# Varying a nanobody against an anti-sigma factor antagonist

One arginine stands apart in this binding site: it sits in a loop, while the rest of the site lies in helices. The target is an anti-sigma factor antagonist from Planctomycetia, possibly just one domain of it, and the binder is a 125-residue nanobody.

Target sequence: MSSYQHFEVSESGDVSIVNFKSDRIMEADMIDELGGELIQLADTDTSKVLLDFSNIAFLSSAALSRLIVMHKHCLANTVSLKLSGMTSDIEKVFTVTRLNTLFDIHAEQAGALASF

Starting nanobody: QVQLVESGGGVVQTGDSLMLSCTVSGHTFSILSMGWFRQTPRKQREFVAAINTVFDSTIYGNSVKGRFTVSRDNAKNMVYLRMNSLKPEDTAVYFCAVDDNLLDDPSDPNEYSYWGQGTQVTVSS

The two are predicted to dock like this:
Amino acid sequence: MSSYQHFEVSESGDVSIVNFKSDRIMEADMIDELGGELIQLADTDTSKVLLDFSNIAFLSSAALSRLIVMHKHCLANTVSLKLSGMTSDIEKVFTVTRLNTLFDIHAEQAGALASF
Amino acid sequence: QVQLVESGGGVVQTGDSLMLSCTVSGHTFSILSMGWFRQTPRKQREFVAAINTVFDSTIYGNSVKGRFTVSRDNAKNMVYLRMNSLKPEDTAVYFCAVDDNLLDDPSDPNEYSYWGQGTQVTVSS
Repeated sequence: MSSYQHFEVSESGDVSIVNFKSDRIMEADMIDELGGELIQLADTDTSKVLLDFSNIAFLSSAALSRLIVMHKHCLANTVSLKLSGMTSDIEKVFTVTRLNTLFDIHAEQAGALASF
Repeated sequence: QVQLVESGGGVVQTGDSLMLSCTVSGHTFSILSMGWFRQTPRKQREFVAAINTVFDSTIYGNSVKGRFTVSRDNAKNMVYLRMNSLKPEDTAVYFCAVDDNLLDDPSDPNEYSYWGQGTQVTVSS
């Protein structure tokens, strides 16, 4: 049962799966709160986190910045972080910014889960 | 309270080099964008250079490209501006600026949330 405002957490084995509650991550206050909640999750006993983007229609550059911060935090704390389920428009955002070289991105949730 | 402190300014001759430093302190989250701007007495703030902390990607204003180099020290939250082949036209107050986001347009001063007080560079003929 998730206690987060901006996403739900479900479990598949030892993997914590993040499902975002909003389809658009744009507003400054929401982004700051979401970023803090992602860090909270990474500081729990979890060692494997999957971010599911299947509901996401739009990400602002500020939202991408908070994902970068989460990535750095996960590396520092030995948390494995994977992303999955992006639409082609969202994939383009990662490619144009070169963030596809930073993150471990999978087309589908099942493939990401198998790769842990 | 975030503080940015520029140093390294001064009076030099045409053709000289200078290195400016900017130290960022009091910040509790990661800085992703760092930049340098300059302003002359005629009140036009000009973009000089920027670097991001993710890929070390750099961008330069046209008037300084090939002469100035921006760099950073990740461990110390410092950004540097090495200025070579200085000209009288480079005379200005130089400001460092930073932001906790990766910026869409690093040349736009309105995108940066935190600013230093500036350091004077004067280039004599």

All structures and binding effects here are computed and would need confirming by experiment. Numbering runs sequentially along each chain rather than by an antibody scheme.

In the starting model, the nanobody's CDR2 meets the loop arginine, R98, through F55 and S57. CDR1 and CDR3 lie against the target helix carrying S65, R66 and I68. Each variant makes replacements in the nanobody and is compared with the current lead, initially the starting design.

## V54Y/D104L

The pair V54Y/D104L is predicted to be damaging. In the lead, V54 of CDR2 rests against target I68, while D104 of CDR3 only grazes target S61. Tyrosine may crowd the first spot, and leucine removes a charge from the second. The variant has no reliable binding pose, so its own contacts are unknown.

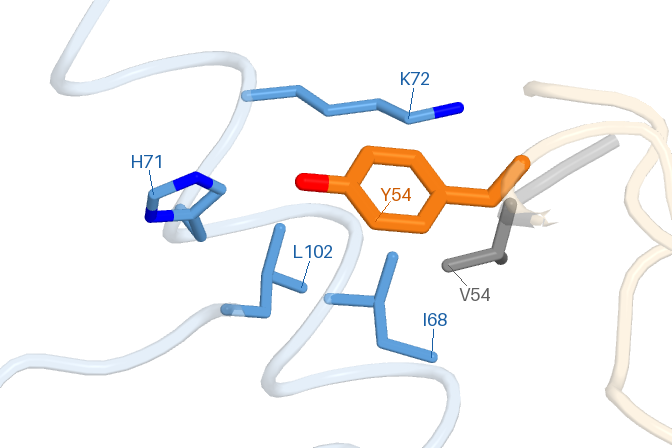
V54Y overlaid on the lead's pose near target I68, K72 and L102, with the old side chain gray, the new one orange and target residues blue. Throughout, dashed lines are the polar contacts of just the one model drawn; the text follows the consensus of the predictions, so the two can differ.

## N101G/N110D

A damaging effect is predicted for N101G/N110D. N101 in CDR3 lies against target A62 and S65 and hydrogen-bonds to R66, whereas N110 makes no lasting contact. Glycine gives up the amide and loosens the backbone, a plausible cost, but no dependable pose emerges and the added charge could also matter.

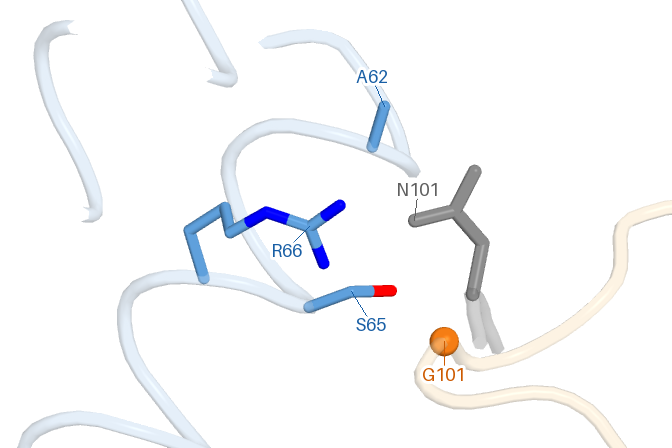
N101G beside target A62, S65 and R66.

## L32F/N101V

L32F/N101V is predicted to be damaging. L32 in CDR1 nestles against target S65 and I68, where a rigid ring may fit less well. Valine at 101 has no polar group to offer target R66. With the placement uncertain, either replacement could be responsible.

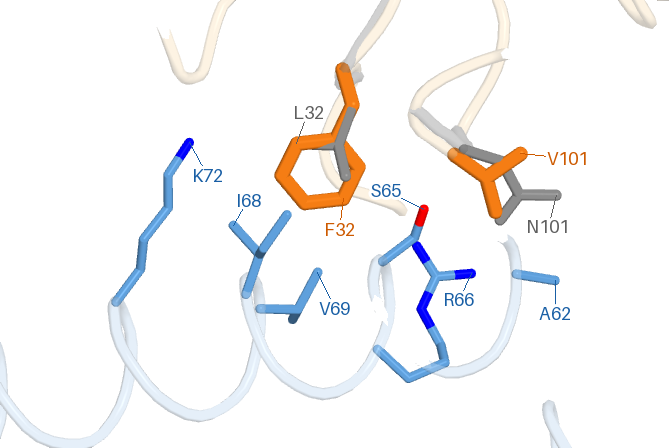
L32F/N101V overlaid on the lead's pose, near target A62, S65, R66 and I68.

## T53R/N101V

Combining T53R with N101V is predicted to be damaging. T53 in CDR2 just brushes target K72, so arginine would bring like charges close together. The amide at 101 is also missing again, and the model finds no convincing pose to distinguish these explanations.

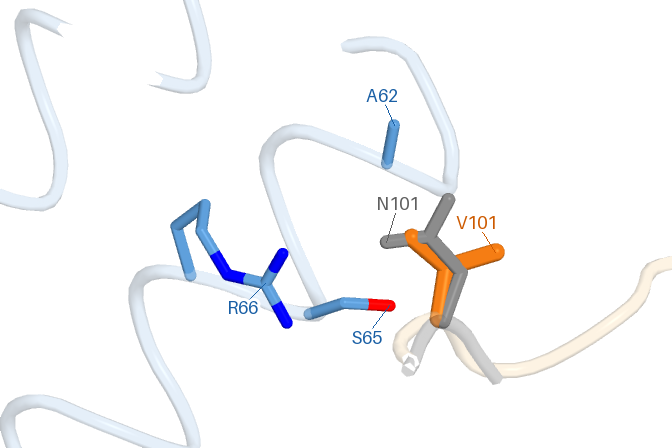
N101V overlaid on the lead's pose, beside target A62, S65 and R66.

## F55I/N101V

For F55I/N101V, the prediction is severely damaging. F55 lies against target R98 and L99, and isoleucine keeps its hydrophobicity but not its flat ring. No pose can be trusted. The drop exceeds those of the other N101V pairs, which casts suspicion on F55I without isolating it.

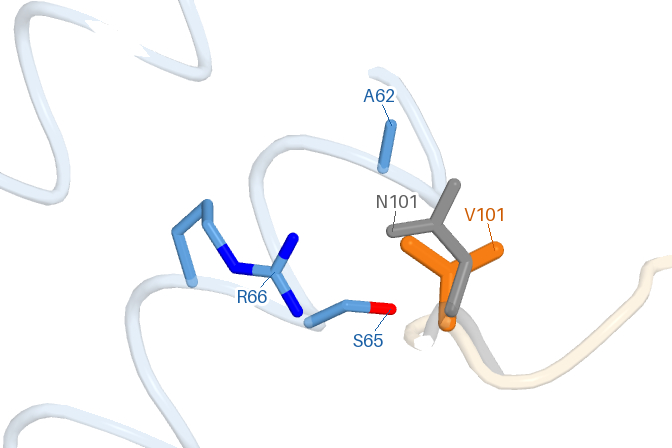
N101V from the F55I/N101V variant, overlaid on the lead's pose near target A62, S65 and R66.

## F55Q

On its own, F55Q is predicted to be severely damaging. An aromatic ring can lie along an arginine while also meeting a leucine, as target R98 and L99 invite. Polar glutamine is a poor substitute, and the variant lacks a credible pose. Together with the isoleucine result, this suggests that the ring itself matters.

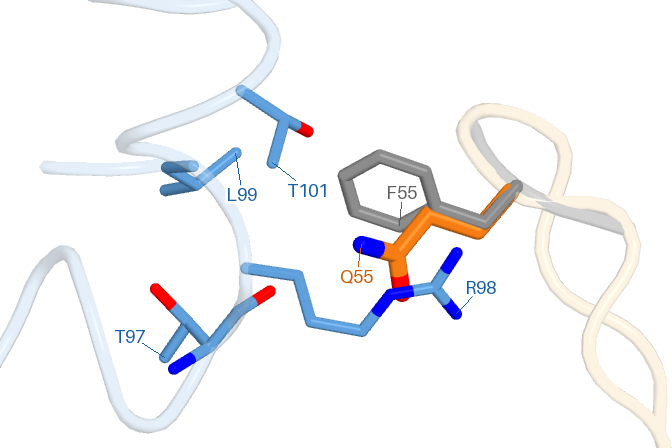
F55Q overlaid on the lead's pose, near target T97, R98, L99 and T101.

## D100W/N101T

The adjacent replacements D100W/N101T are predicted to be damaging. D100 in CDR3 holds target R66 through a salt bridge and a backbone hydrogen bond. Tryptophan cannot form the salt bridge, and threonine has less reach than asparagine. Both changes could loosen the hold on R66, though the pose is too uncertain to show it.

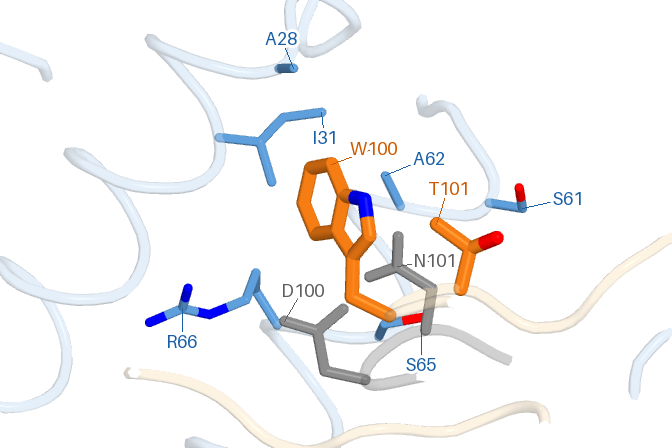
D100W/N101T near target S61, A62, S65 and R66.

## L32Y/D100S

Severely damaging is the predicted effect of L32Y/D100S. Tyrosine brings a large, polar-tipped ring to the leucine's place against target S65 and I68, while serine removes the charge facing R66. No reliable pose results. The smaller side chain at 100 still leaves the arginine without its acidic partner, though L32Y may share the blame.

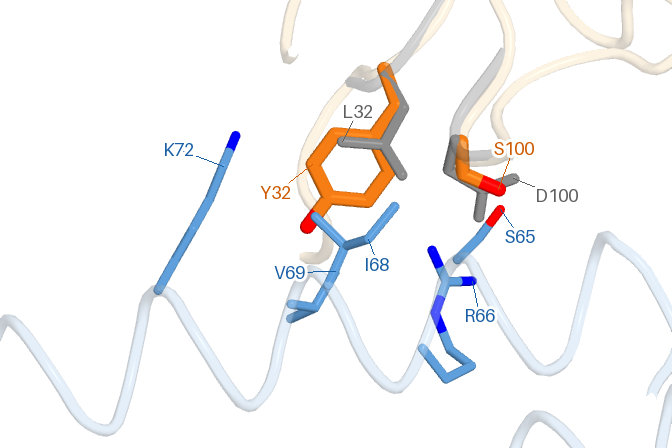
L32Y/D100S overlaid on the lead's pose, near target S65, R66, I68 and V69.

## L103F/Y112W

L103F/Y112W is predicted to be advantageous, and this variant becomes the current lead. Neither CDR3 position touches the target consistently, before or after. The contact gained is in CDR1, where S30 now meets target V69. The larger aromatics might alter how the loops settle, but the contacts do not explain the gain or assign it to either replacement.

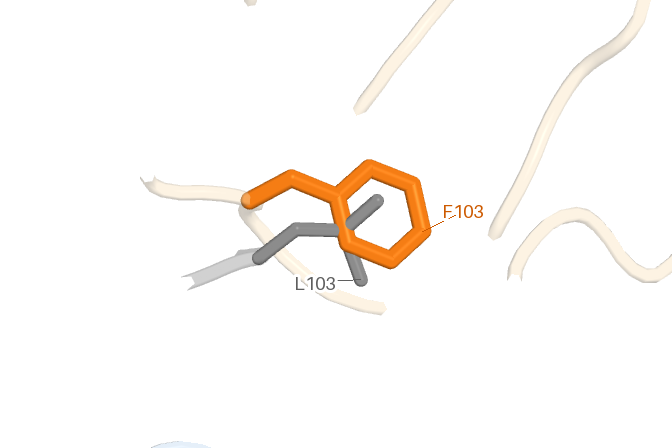
L103F, with no target residue close enough to be drawn.

## V54F/N101R

In the new lead, V54F/N101R is predicted to be severely damaging. V54 now sits against target I68 and target L102, and N101 against target S65. Phenylalanine may be too bulky for the valine's space, and arginine adds length and positive charge near target R66. Both ideas remain tentative without a dependable pose.

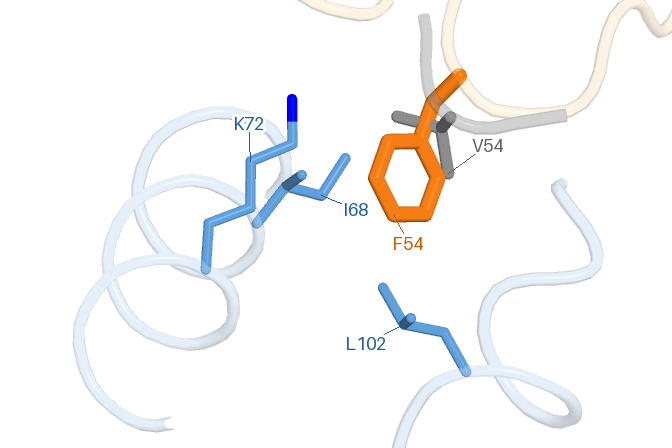
V54F beside target I68, K72 and L102.

## L32F

The single replacement L32F is predicted to be severely damaging. The lead's L32 fits against target S65, I68, V69 and K72, whereas the variant cannot be placed reliably. Phenylalanine is also hydrophobic, so shape is the likelier problem, consistent with both earlier variants that carry a ring here.

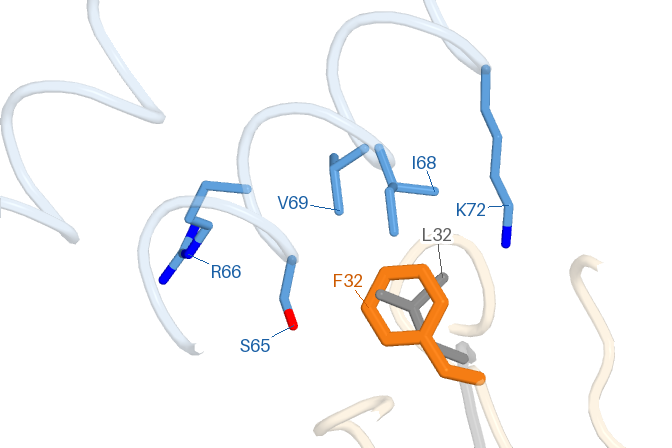
L32F near target S65, R66, I68, V69 and K72.

## S30V/V54I

Though chemically modest, S30V/V54I is predicted to be severely damaging. Valine replaces the small serine beside target V69, and isoleucine adds a carbon against target I68 and L102. No convincing pose remains. Every enlargement at 54 has accompanied a setback, hinting at tight space, but each comes with a second replacement.

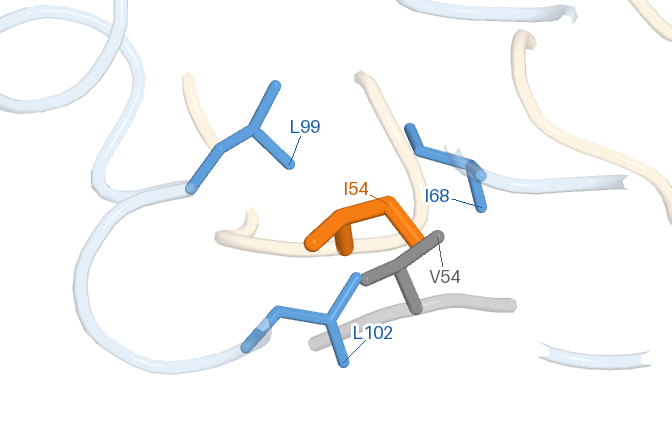
V54I beside target I68, L99 and L102.

## S33A/S57D

An advantageous effect is predicted for S33A/S57D, making it the current lead. In the preceding lead, S57 only skims target R98, whereas D57 forms a salt bridge with it. Position 33 in CDR1 has no persistent contact as serine or alanine. Elsewhere, the backbone of F29 gains a hydrogen bond to target K72, while T53 loses its bond to K72 and the nanobody's L102 slips off target I68. The new charge pair is the likeliest benefit, although S57D is never tested alone.

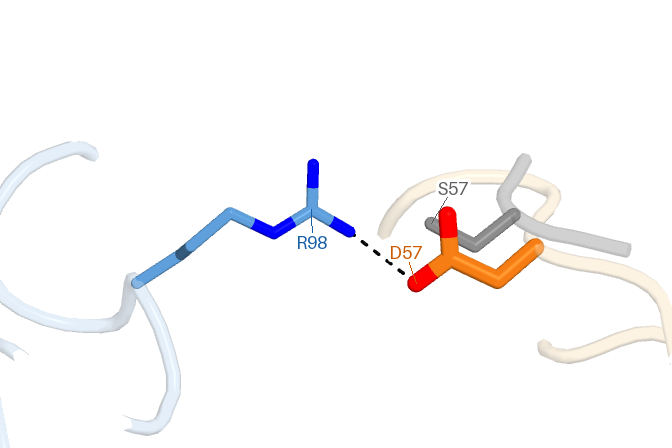
S57D beside target R98.

## P106R

P106R is predicted to be advantageous and is carried forward in the current lead. Neither proline nor arginine at this CDR3 position makes a steady target contact. However, the nanobody's L102 returns to target I68, while V54 leaves it. Removing proline's backbone constraint may let CDR3 settle differently, an indirect effect that the contacts cannot establish.

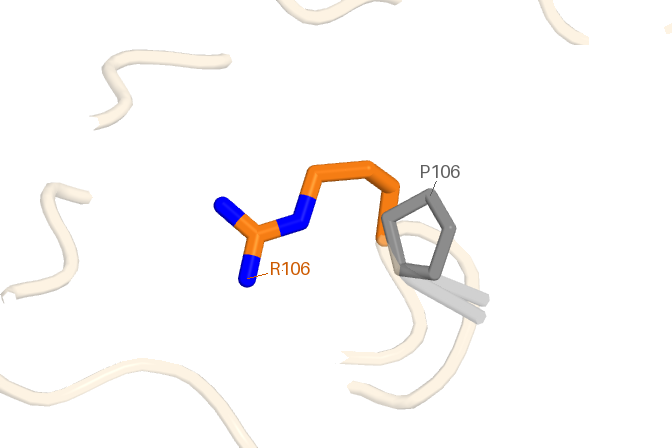
P106R, with no target residue near enough to be shown.

## L32V/N101R

Together, L32V and N101R are predicted to be severely damaging. The lead's L32 covers target S65, I68 and V69, and its N101 now hydrogen-bonds to S65. Valine may fall short of that patch, and arginine may clash with or repel target R66. The pose is unresolved, and the two effects cannot be separated.

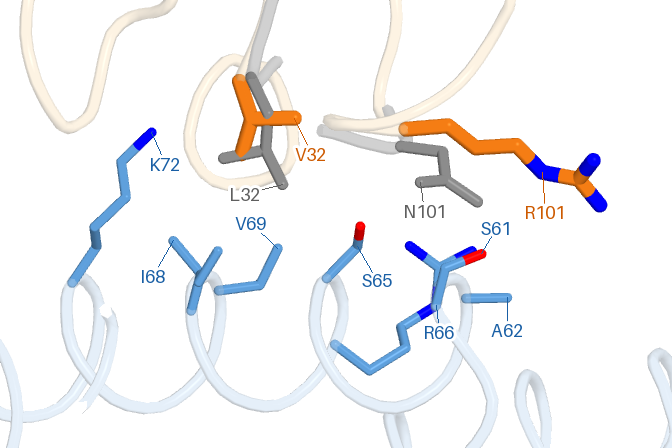
L32V/N101R near target S65, R66, I68 and V69.

## N101G

By itself, N101G is predicted to be damaging. The asparagine's hydrogen bond to target S65 disappears, and glycine makes only glancing contact there. A compact amide seems to suit this spot, which also fits the setbacks in variants carrying valine, threonine or arginine.

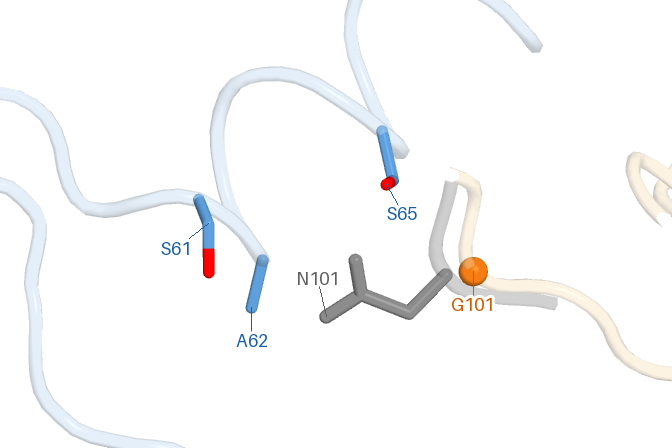
N101G beside target S61, A62 and S65.

## L102H/F103E

The CDR3 pair L102H/F103E is predicted to be severely damaging. H102 keeps the leucine's backbone hydrogen bond to target S65 and its contact with I68. F103, which in this lead lies against target S61, L64 and T97, gives way to a glutamate that reaches only S61. The nanobody also loses L32's contact with target V69 and N101's bond to S65. Swapping a ring for a charge on a partly hydrophobic patch is the likelier cause, though histidine may contribute.

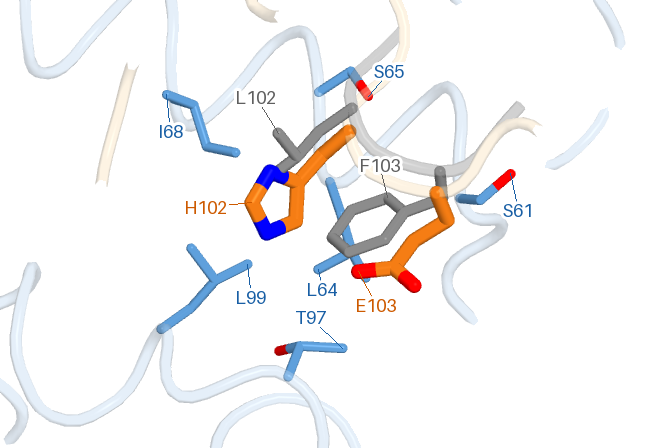
L102H/F103E near target S61, L64, S65, I68 and T97.

## The resulting design

The best design overall carries S33A/S57D/L103F/P106R/Y112W. It is predicted to be strongly advantageous relative to the start, with moderate confidence in the modelled interface.

Final nanobody: QVQLVESGGGVVQTGDSLMLSCTVSGHTFSILAMGWFRQTPRKQREFVAAINTVFDDTIYGNSVKGRFTVSRDNAKNMVYLRMNSLKPEDTAVYFCAVDDNLFDDRSDPNEWSYWGQGTQVTVSS

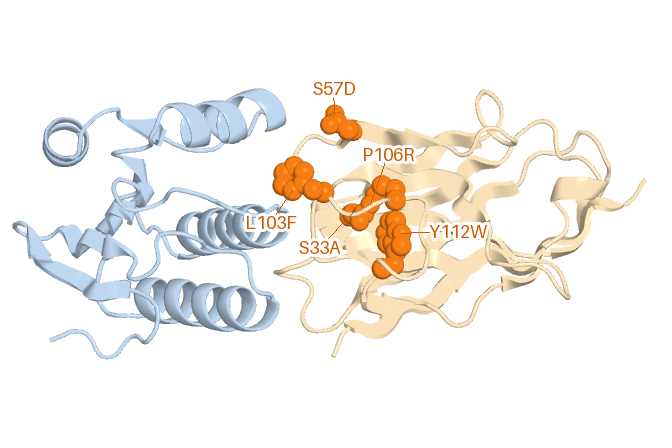
The final complex, with the target pale blue, the nanobody pale orange and side chains that differ from the start as orange spheres.

## What this target wants from a binder

At the target's R98 loop, the predictions favor an aromatic ring at nanobody position 55, against R98 and L99, and an aspartate at 57 to pair with the arginine. Beside these, they favor keeping a compact valine at 54, against target L102.

Along the helix, the models favor leucine at 32 over target S65, I68 and V69, aspartate at 100 facing R66, and asparagine at 101 bonding to S65. Hydrophobic residues at 102 and 103 meet target I68 and the patch around L64, respectively. Backbone hydrogen bonds complete the interface, from nanobody F29 and I31 to K72, D100 to R66, and L102 to S65.

The clearest things to avoid, each tested alone, are phenylalanine at 32, glutamine at 55 and glycine at 101. Paired replacements also argue, less firmly, against more bulk at 54, losing the charge at 100 or adding one at 103. The predicted gain from P106R shows that loop positions with no steady contact also deserve exploring.